# A minibinder against the Trp5 face of an N-acetyltransferase

A tryptophan in a short helix near the start of the chain marks this site on an N-acetyltransferase from the Terrabacteria group. Nearby lie a longer helix and an exposed, largely hydrophobic strand.

Target sequence, possibly one domain of the protein: MIPSWLQKFADNNGFEAAIIKDGNIFGMIGLHYIDWWNKTTEIGYWLSEEQQGNGIMTRTVNSLIQHCFNELDLNRIIIRAASENTQSCAIPARLGFIEEGILREAQFLHGKYHDLVHYSKLRGDQK

Starting binder, 88 residues: MVYESEDGEIPVYLIELEEDEEENYTYFAYVENVEALEELVDVLEDIVERVGSDNIFFIVILKGASGEETLEFGERVAELLKERVYER

A model of the two together, with the target as the first chain:
Amino acid sequence: MIPSWLQKFADNNGFEAAIIKDGNIFGMIGLHYIDWWNKTTEIGYWLSEEQQGNGIMTRTVNSLIQHCFNELDLNRIIIRAASENTQSCAIPARLGFIEEGILREAQFLHGKYHDLVHYSKLRGDQK
Amino acid sequence: MVYESEDGEIPVYLIELEEDEEENYTYFAYVENVEALEELVDVLEDIVERVGSDNIFFIVILKGASGEETLEFGERVAELLKERVYER
């Protein structure tokens, strides 16, 4: 079986990764934390390019989701995105996440509070 | 598929996450420190040349680094890779 060395460095409170394609930075993706007790993680991402329309980030996030469920044996994956960031919110929607609610003024950024939409997906949702 | 690219100190590990009928390839590169930059780029260059796909994604993780440090490292990797493989 393939060694799960991604789990080795993820055991150190998650990770941050740069996505590179064709010699260009495409964006960042990572696990903000791993709760091994409750088998839960949160995926964060952003694109350095203007448009993600052809599904590249969606495919990358989905690959990480599958790894989380299949290799890390996690049960629950969270994505949170600012309500006004329609590009970021579109990814969990396309991947079948359930919107669980809105976290009012949950993120302070650039001198301003933003609402975050809270999405989740369970291992059992894959079936 | 799993690629492992190093022995000795083992500064770089590569894992192919996805086999795809459309020749899409995603590799995770776990890097222990910034001093492995040249070794990493050598390995990535070899992968690009041998695989020959237009759809190769490298996901680079720098051990213990902040997101900003990882982005800076990733930019250096991308720059060198572009110079060696995609330009000239």

In the starting model, the binder's Tyr13, Ile15 and Tyr30 gathered around target Trp5. Its fourth strand paired with the target's strand through backbone hydrogen bonds at Ala18 and Ile20, and its second helix lay across target residues from Ala17 to Met28.

All structures and outcomes here were computed, not measured in an assay. At each step a script made swaps in the baseline, the best design so far, and the variant was compared with it.

## The paired strands and their neighbours

The first step was V60I+L71I. Binder Val60 made the backbone hydrogen bond to target Ala18, and binder Leu71 packed against target Ile25 and Met28. Set against the baseline, the variant's predicted binding was judged equivalent. Both isoleucines kept the old contacts, and Ile60 also reached target Ile20, but these conservative swaps earned nothing and were not kept.

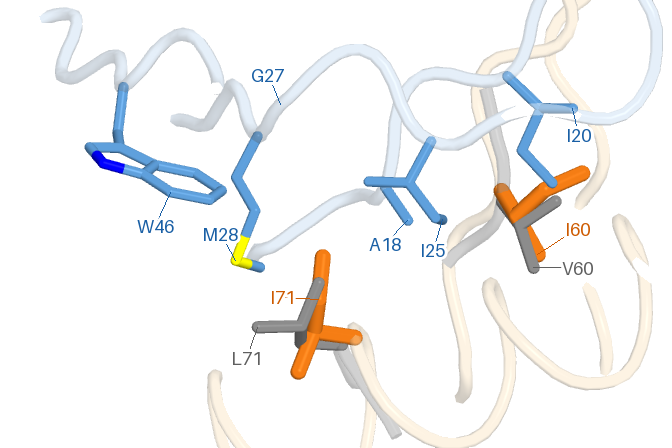
V60I+L71I near target Ala18, Ile20, Ile25 and Met28, with old side chains gray, new ones orange and target residues blue. Only one of the repeated predictions is pictured each time, with dashes for its possible hydrogen bonds; only those that persist from model to model count as bonds in the text.

V60R put a long, charged side chain on the same strand position, opposite target Ala18. The computed consequence was preserved binding. The pose shifted, and the arginine gave up the Ala18 bond for a salt bridge to target Asp11 and contacts with Ala10 and Phe15. Some packing on target Trp5 and Phe9 was lost, so gains and losses may have cancelled. Val60 stayed.

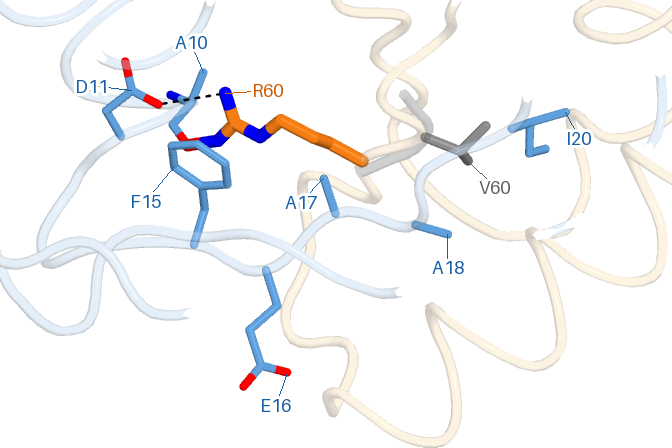
V60R with target Ala10, Asp11, Phe15 and Ala18.

F28N+A29W changed the binder's third strand, where Phe28 only grazed target Phe15 and Ala29 had no lasting partner. The pair lowered predicted affinity sharply. Neither new residue held on to the target, and the pose moved, taking binder Ile15 off target Trp5 and binder Tyr30 off Phe9. With so little direct contact at stake, I suspect a disturbance of the binder's own sheet, though either swap could be responsible.

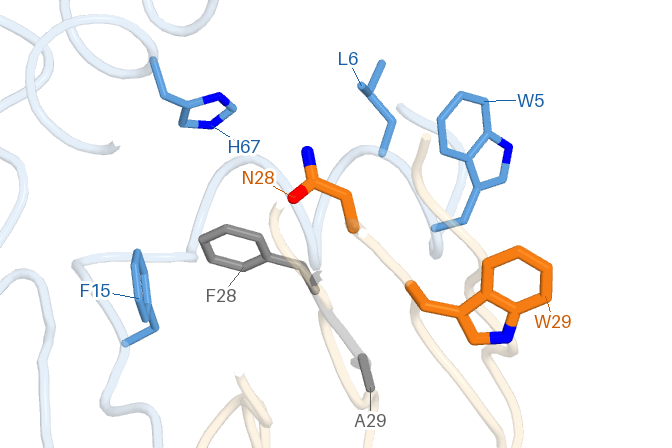
F28N+A29W with target Trp5, Leu6, Phe15 and His67.

Next came I15N+F57Y. Binder Ile15 rested on target Trp5, and binder Phe57 on target Lys21 and Ile56. All told, the variant was predicted to bind no differently, and it was set aside. Asn15 merely brushed target Met1 and Pro3, while Tyr57 kept the old packing, added target Phe26 and hydrogen-bonded to target Asn54. A gain at one position could have masked a loss at the other.

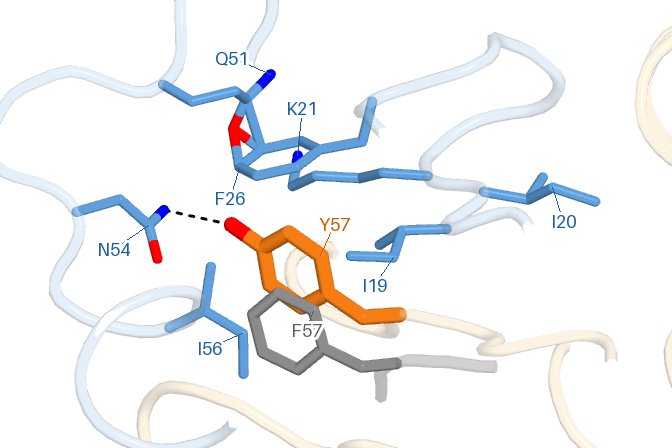
F57Y among target Lys21, Phe26, Asn54 and Ile56.

A29S+A78L paired the non-contacting binder Ala29 with binder Ala78, which sat in the second helix against target Ile20, Gly23 and Asn24. Predicted affinity went down steeply. Ser29 found no partner, and Leu78 kept Gly23 and Asn24 but lost Ile20. Elsewhere along that helix, packing on target Ile25 and Asp22 disappeared. A leucine may be too large for so close an approach, although the serine cannot be cleared.

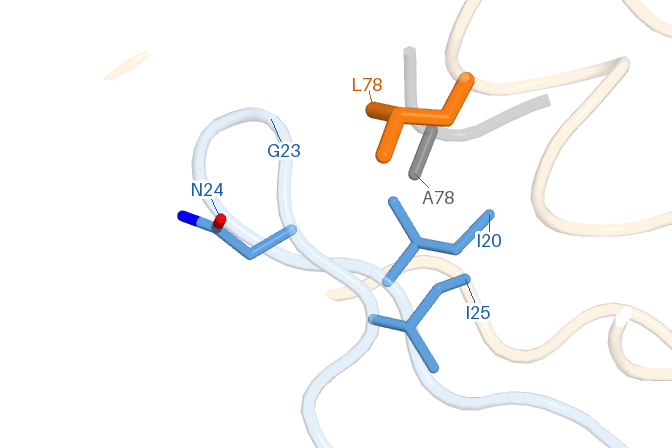
A78L against target Ile20, Gly23, Asn24 and Ile25.

## The rim of the interface

E9L replaced a glutamate in the binder's second strand that had no persistent target contact. With this swap, binding was expected to increase, and the variant became the baseline. Leu9 made no steady contact either, but binder Tyr30 now packed on target Leu6 and His67 and hydrogen-bonded to the histidine, while binder Ile61 slipped off target Phe9. The benefit looks indirect, perhaps a change in how the sheet settled against the target.

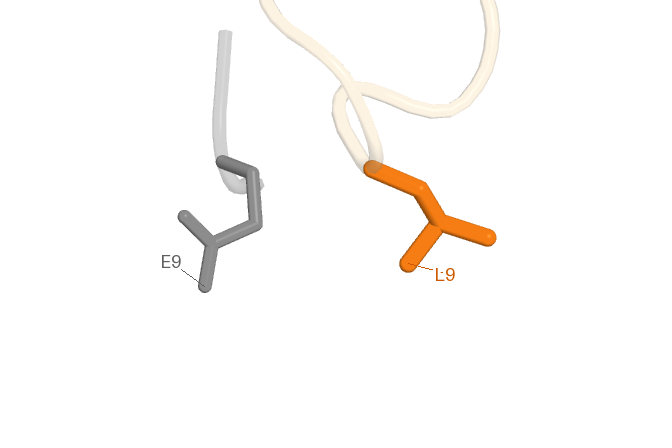
E9L, with the old binder laid onto the new pose and no target residue near enough to draw.

E23T+E75R removed two more acidic side chains from the binder. Glu23 had no regular partner, and Glu75 lay against target Ile25. Predicted binding was judged better than the baseline's, and both swaps were carried forward. Thr23 remained out of contact, and Arg75 still packed on Ile25, as its long aliphatic stem allows. Binder Tyr13 gained target His67 and Glu71, and binder Pro11 met target Trp5 as Ile15 left it. The altered charge may have helped reseat the sheet, but neither swap was tested alone.

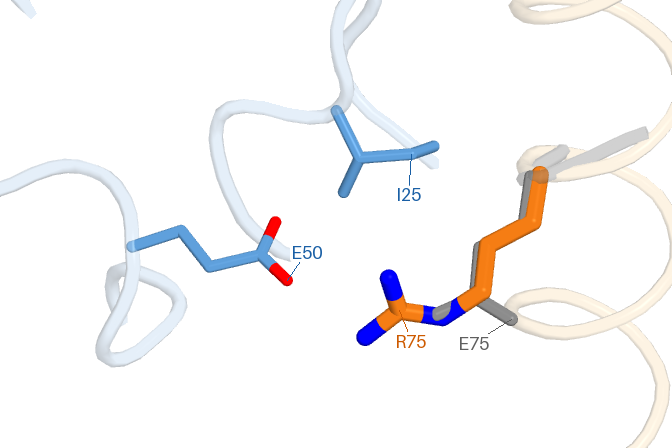
E75R beside target Ile25 and Glu50.

## Around target Phe9

L62F enlarged a residue in the binder's fourth strand that made only glancing contact with target Phe9. The consequence, as modelled, was weakened binding, so Leu62 stayed. The new ring found no stable partner, while binder Tyr13 lost target His67 and Glu71, and binder Ile15 lost target Ser63. The added bulk probably nudged the sheet away from the target's longer helix.

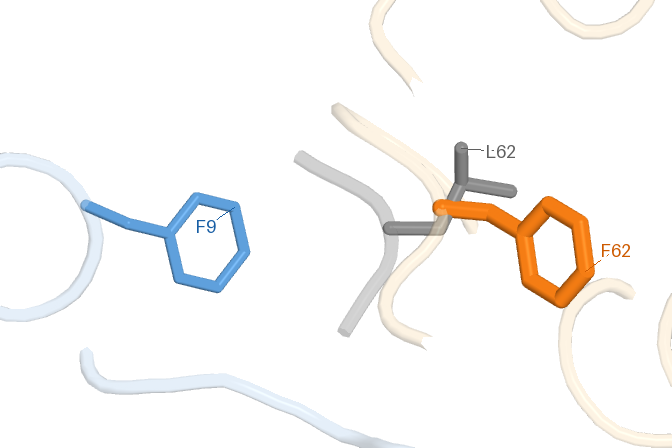
L62F near target Phe9.

In I61W+Y86Q, binder Ile61 had been packing on target Phe9 and Phe15, and binder Tyr86 on the target's Asp22–Gly23 loop. Together the swaps lowered predicted affinity by a wide margin. Trp61 spread over target Trp5, Phe9, Ala10 and Phe15, but Gln86 let go of the loop, and binder Tyr13 again came off target His67 and Glu71. Crowding by the indole, loss of the tyrosine's flat surface, or both could account for it. A wider footprint for one residue did not make a better interface.

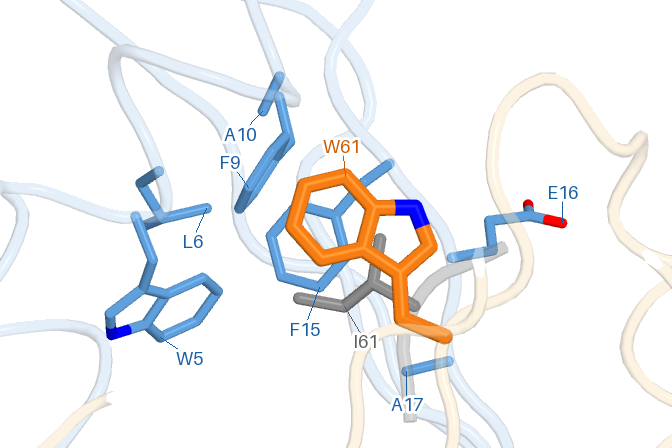
I61W among target Trp5, Phe9, Ala10 and Phe15.

## The sheet against the His67 helix

I15V+L71N altered binder Ile15, by now lying on target Ser63, Gln66 and His67, and binder Leu71, which touched target Met28. All told, this variant was predicted to bind more strongly, and it became the baseline. Val15 and Asn71 had the same partners as their predecessors, so the contacts do not explain the gain. Valine suits a strand and may fit more snugly under the helix, but that is conjecture.

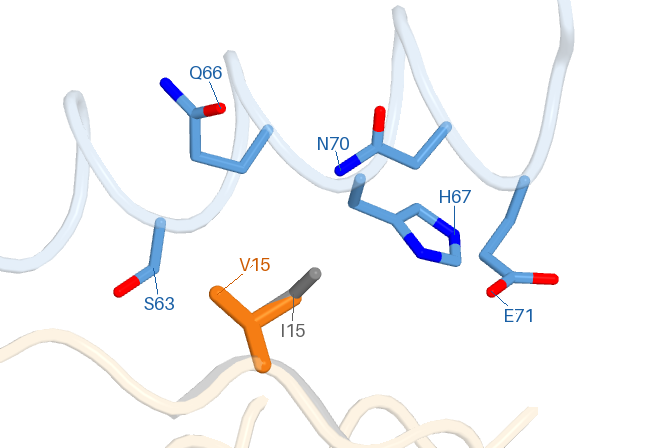
I15V against target Ser63, Gln66 and His67.

F28I was tried with binder Phe28 now packed on target Ser63, Leu64 and His67. Predicted affinity stayed about the same, and the phenylalanine was retained. Ile28 reached only His67, and binder Val15 lost its own contact with that residue. A smaller hydrophobic side chain apparently suffices here, even though it covers less of the helix.

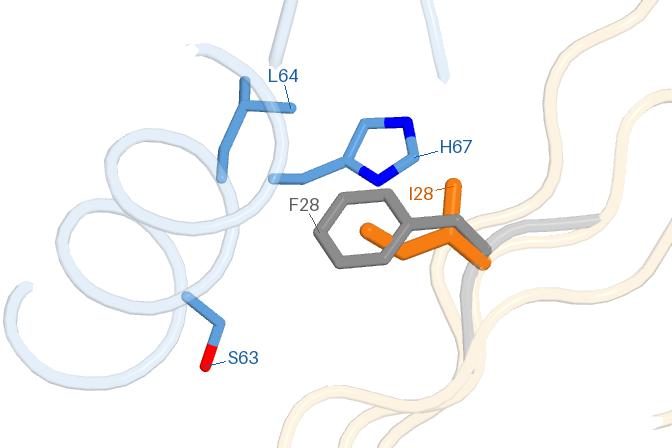
F28I facing target Ser63, Leu64 and His67.

F28Y+E32F added a hydroxyl to that same ring and replaced binder Glu32, a loop residue just brushing target Phe9. Binding was expected to fall far below the baseline. Tyr28 had no lasting target contact, and Phe32 got no more purchase on Phe9 than the glutamate had. Binder Val15 also lost target Ser63 and Gln66. The hydroxyl may be hard to bury against the helix, though the swap at 32 confounds that reading.

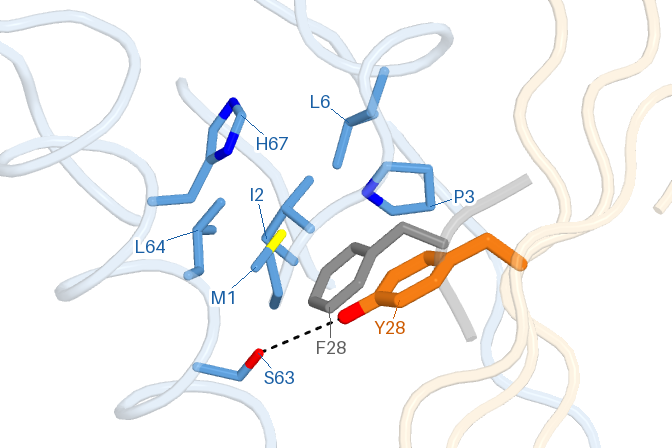
F28Y with target Leu6, Ser63, Leu64 and His67.

Y30E+N71T took on binder Tyr30, which packed among target Trp5, Leu6, Phe9 and His67 and hydrogen-bonded to the last, along with binder Asn71 on target Met28. The variant's predicted binding was judged much worse. Glu30 kept none of those contacts, Thr71 only skimmed target Ile25 and Met28, and binder Tyr13 lost Trp5. Putting a carboxylate into a largely aromatic cluster is the likelier cause, although the threonine may have contributed.

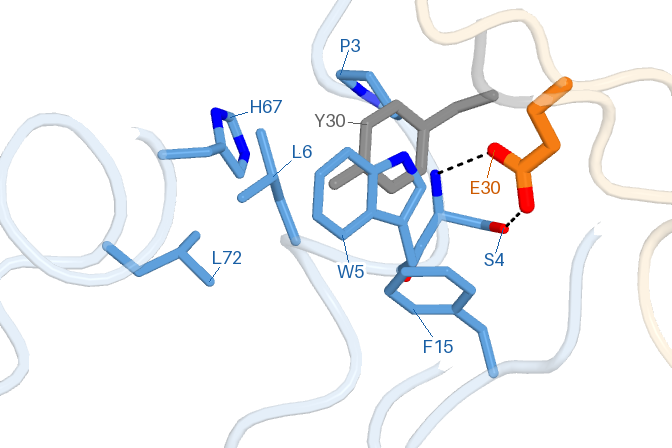
Y30E with target Trp5, Leu6, Phe15 and His67.

F28N+A78H touched both sides of the interface, with binder Phe28 on target Ser63, Leu64 and His67, and binder Ala78 on target Ile20, Gly23 and Asn24. The predicted consequence was greatly weakened binding. No reliable arrangement of the complex emerged, so there were no new contacts to read. The result fits the earlier losses with asparagine at 28 and a larger residue at 78, but all of those swaps came in pairs too.

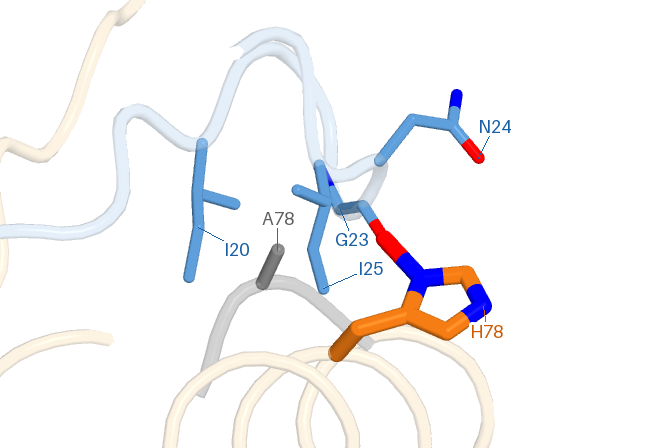
A78H with target Ile20, Gly23, Asn24 and Ile25.

## Strand ends and the Trp5 corner

V31A+V60L changed binder Val31, in marginal contact with target Phe9, and binder Val60, paired with target Ala18. This combination lowered predicted affinity and was dropped. Ala31 lost touch with the target, while Leu60 kept the backbone bond and added target Ile20, just as isoleucine had. The contacts say little about the loss. Both swaps removed a beta-branched residue, which might loosen the sheet, but arginine at 60 had been tolerated, so branching is not essential there.

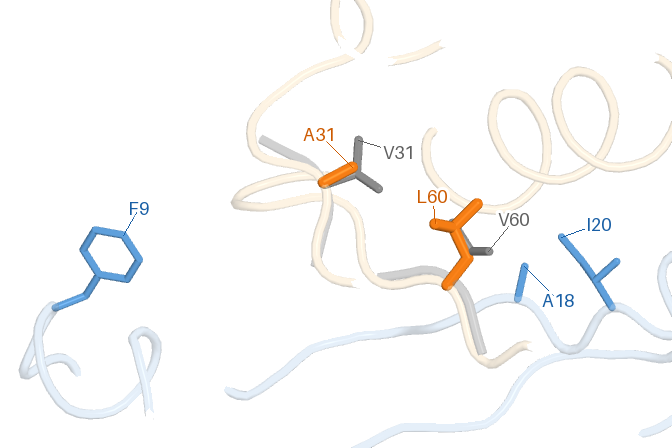
V31A+V60L near target Phe9, Ala18 and Ile20.

E32R reversed the charge of the binder loop residue at the fringe of target Phe9. The variant was predicted to bind no differently, and Glu32 remained. The arginine made the same faint contact, suggesting that the sign of the charge matters little here.

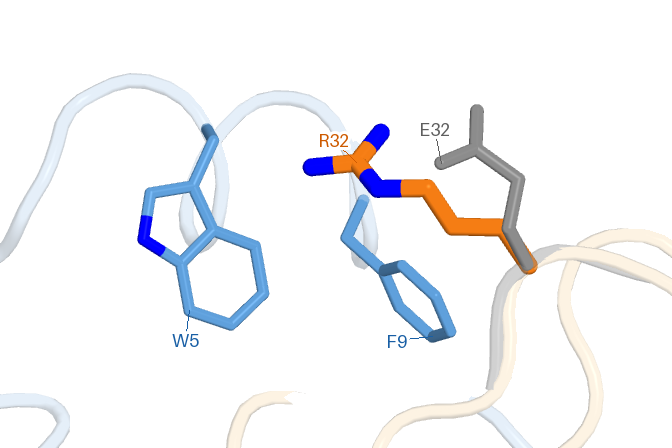
E32R near target Trp5 and Phe9.

N33S shortened the next residue in that binder loop, which had no consistent target partner. Predicted affinity held level, and the baseline was unchanged. Serine also stayed clear of the target, as one might expect when small polar residues are exchanged outside the interface.

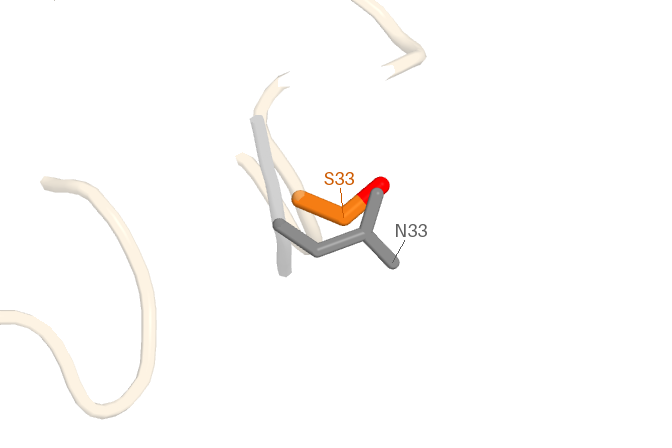
N33S, with no target residue close enough to be drawn.

Y13F removed the hydroxyl from binder Tyr13, which hydrogen-bonded to target Trp5 and packed on Trp5, His67 and Glu71. Binding was expected to stay level with the baseline, which kept its tyrosine. Phe13 lost the hydrogen bond but preserved the packing, and binder Pro11 gained target Phe9. The ring seems to matter more than the hydroxyl.

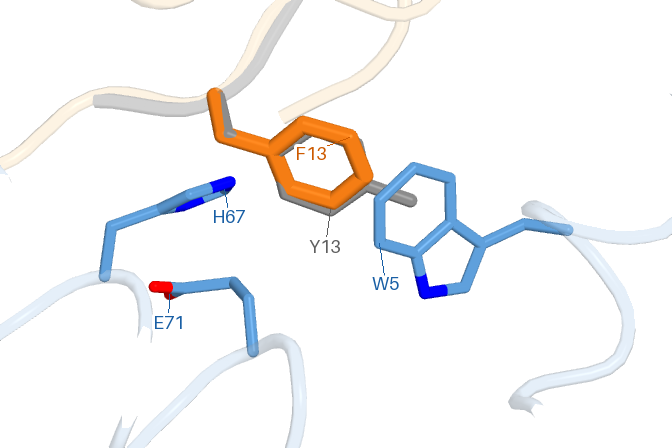
Y13F with target Trp5, His67 and Glu71.

## What this surface asks of a binder

The best design carried E9L+I15V+E23T+L71N+E75R. Its predicted binding was far better than that of the start, and its interface was modelled with confidence.

Final sequence: MVYESEDGLIPVYLVELEEDEETNYTYFAYVENVEALEELVDVLEDIVERVGSDNIFFIVILKGASGEETNEFGRRVAELLKERVYER

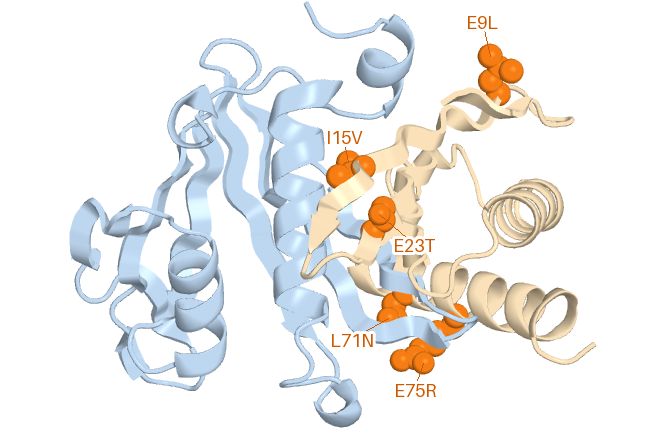
The final complex, with the target pale blue, the binder pale orange and side chains that differ from the start as orange spheres.

The predictions favor a binder that pairs its backbone with target Ala18 and Ile20, here through residues 60 and 58, and lays its sheet against both Trp5 and the His67 helix. On that sheet they favor tyrosine at 30, an aromatic ring at 13, a compact valine at 15, and phenylalanine or isoleucine at 28. In the final model, binder Glu19 and Asn24 added polar contacts to target Arg59, though neither was varied.

Along the binder's second helix, the favored designs kept a small alanine at 78 and a tyrosine at 86 over the target's Gly23 loop, with Asn71 on target Met28 and Arg75 on target Ile25. Leucine in place of glutamate at binder position 9 helped without any steady contact of its own, whereas the single swaps at 32 and 33 made no difference.

The predictions argue against polar replacements at binder positions 28 and 30, extra bulk at 61, 62 and 78, and tampering with Ala29. Of these warnings, only the one at 62 rests on an isolated swap. The rest come from pairs and deserve correspondingly less certainty.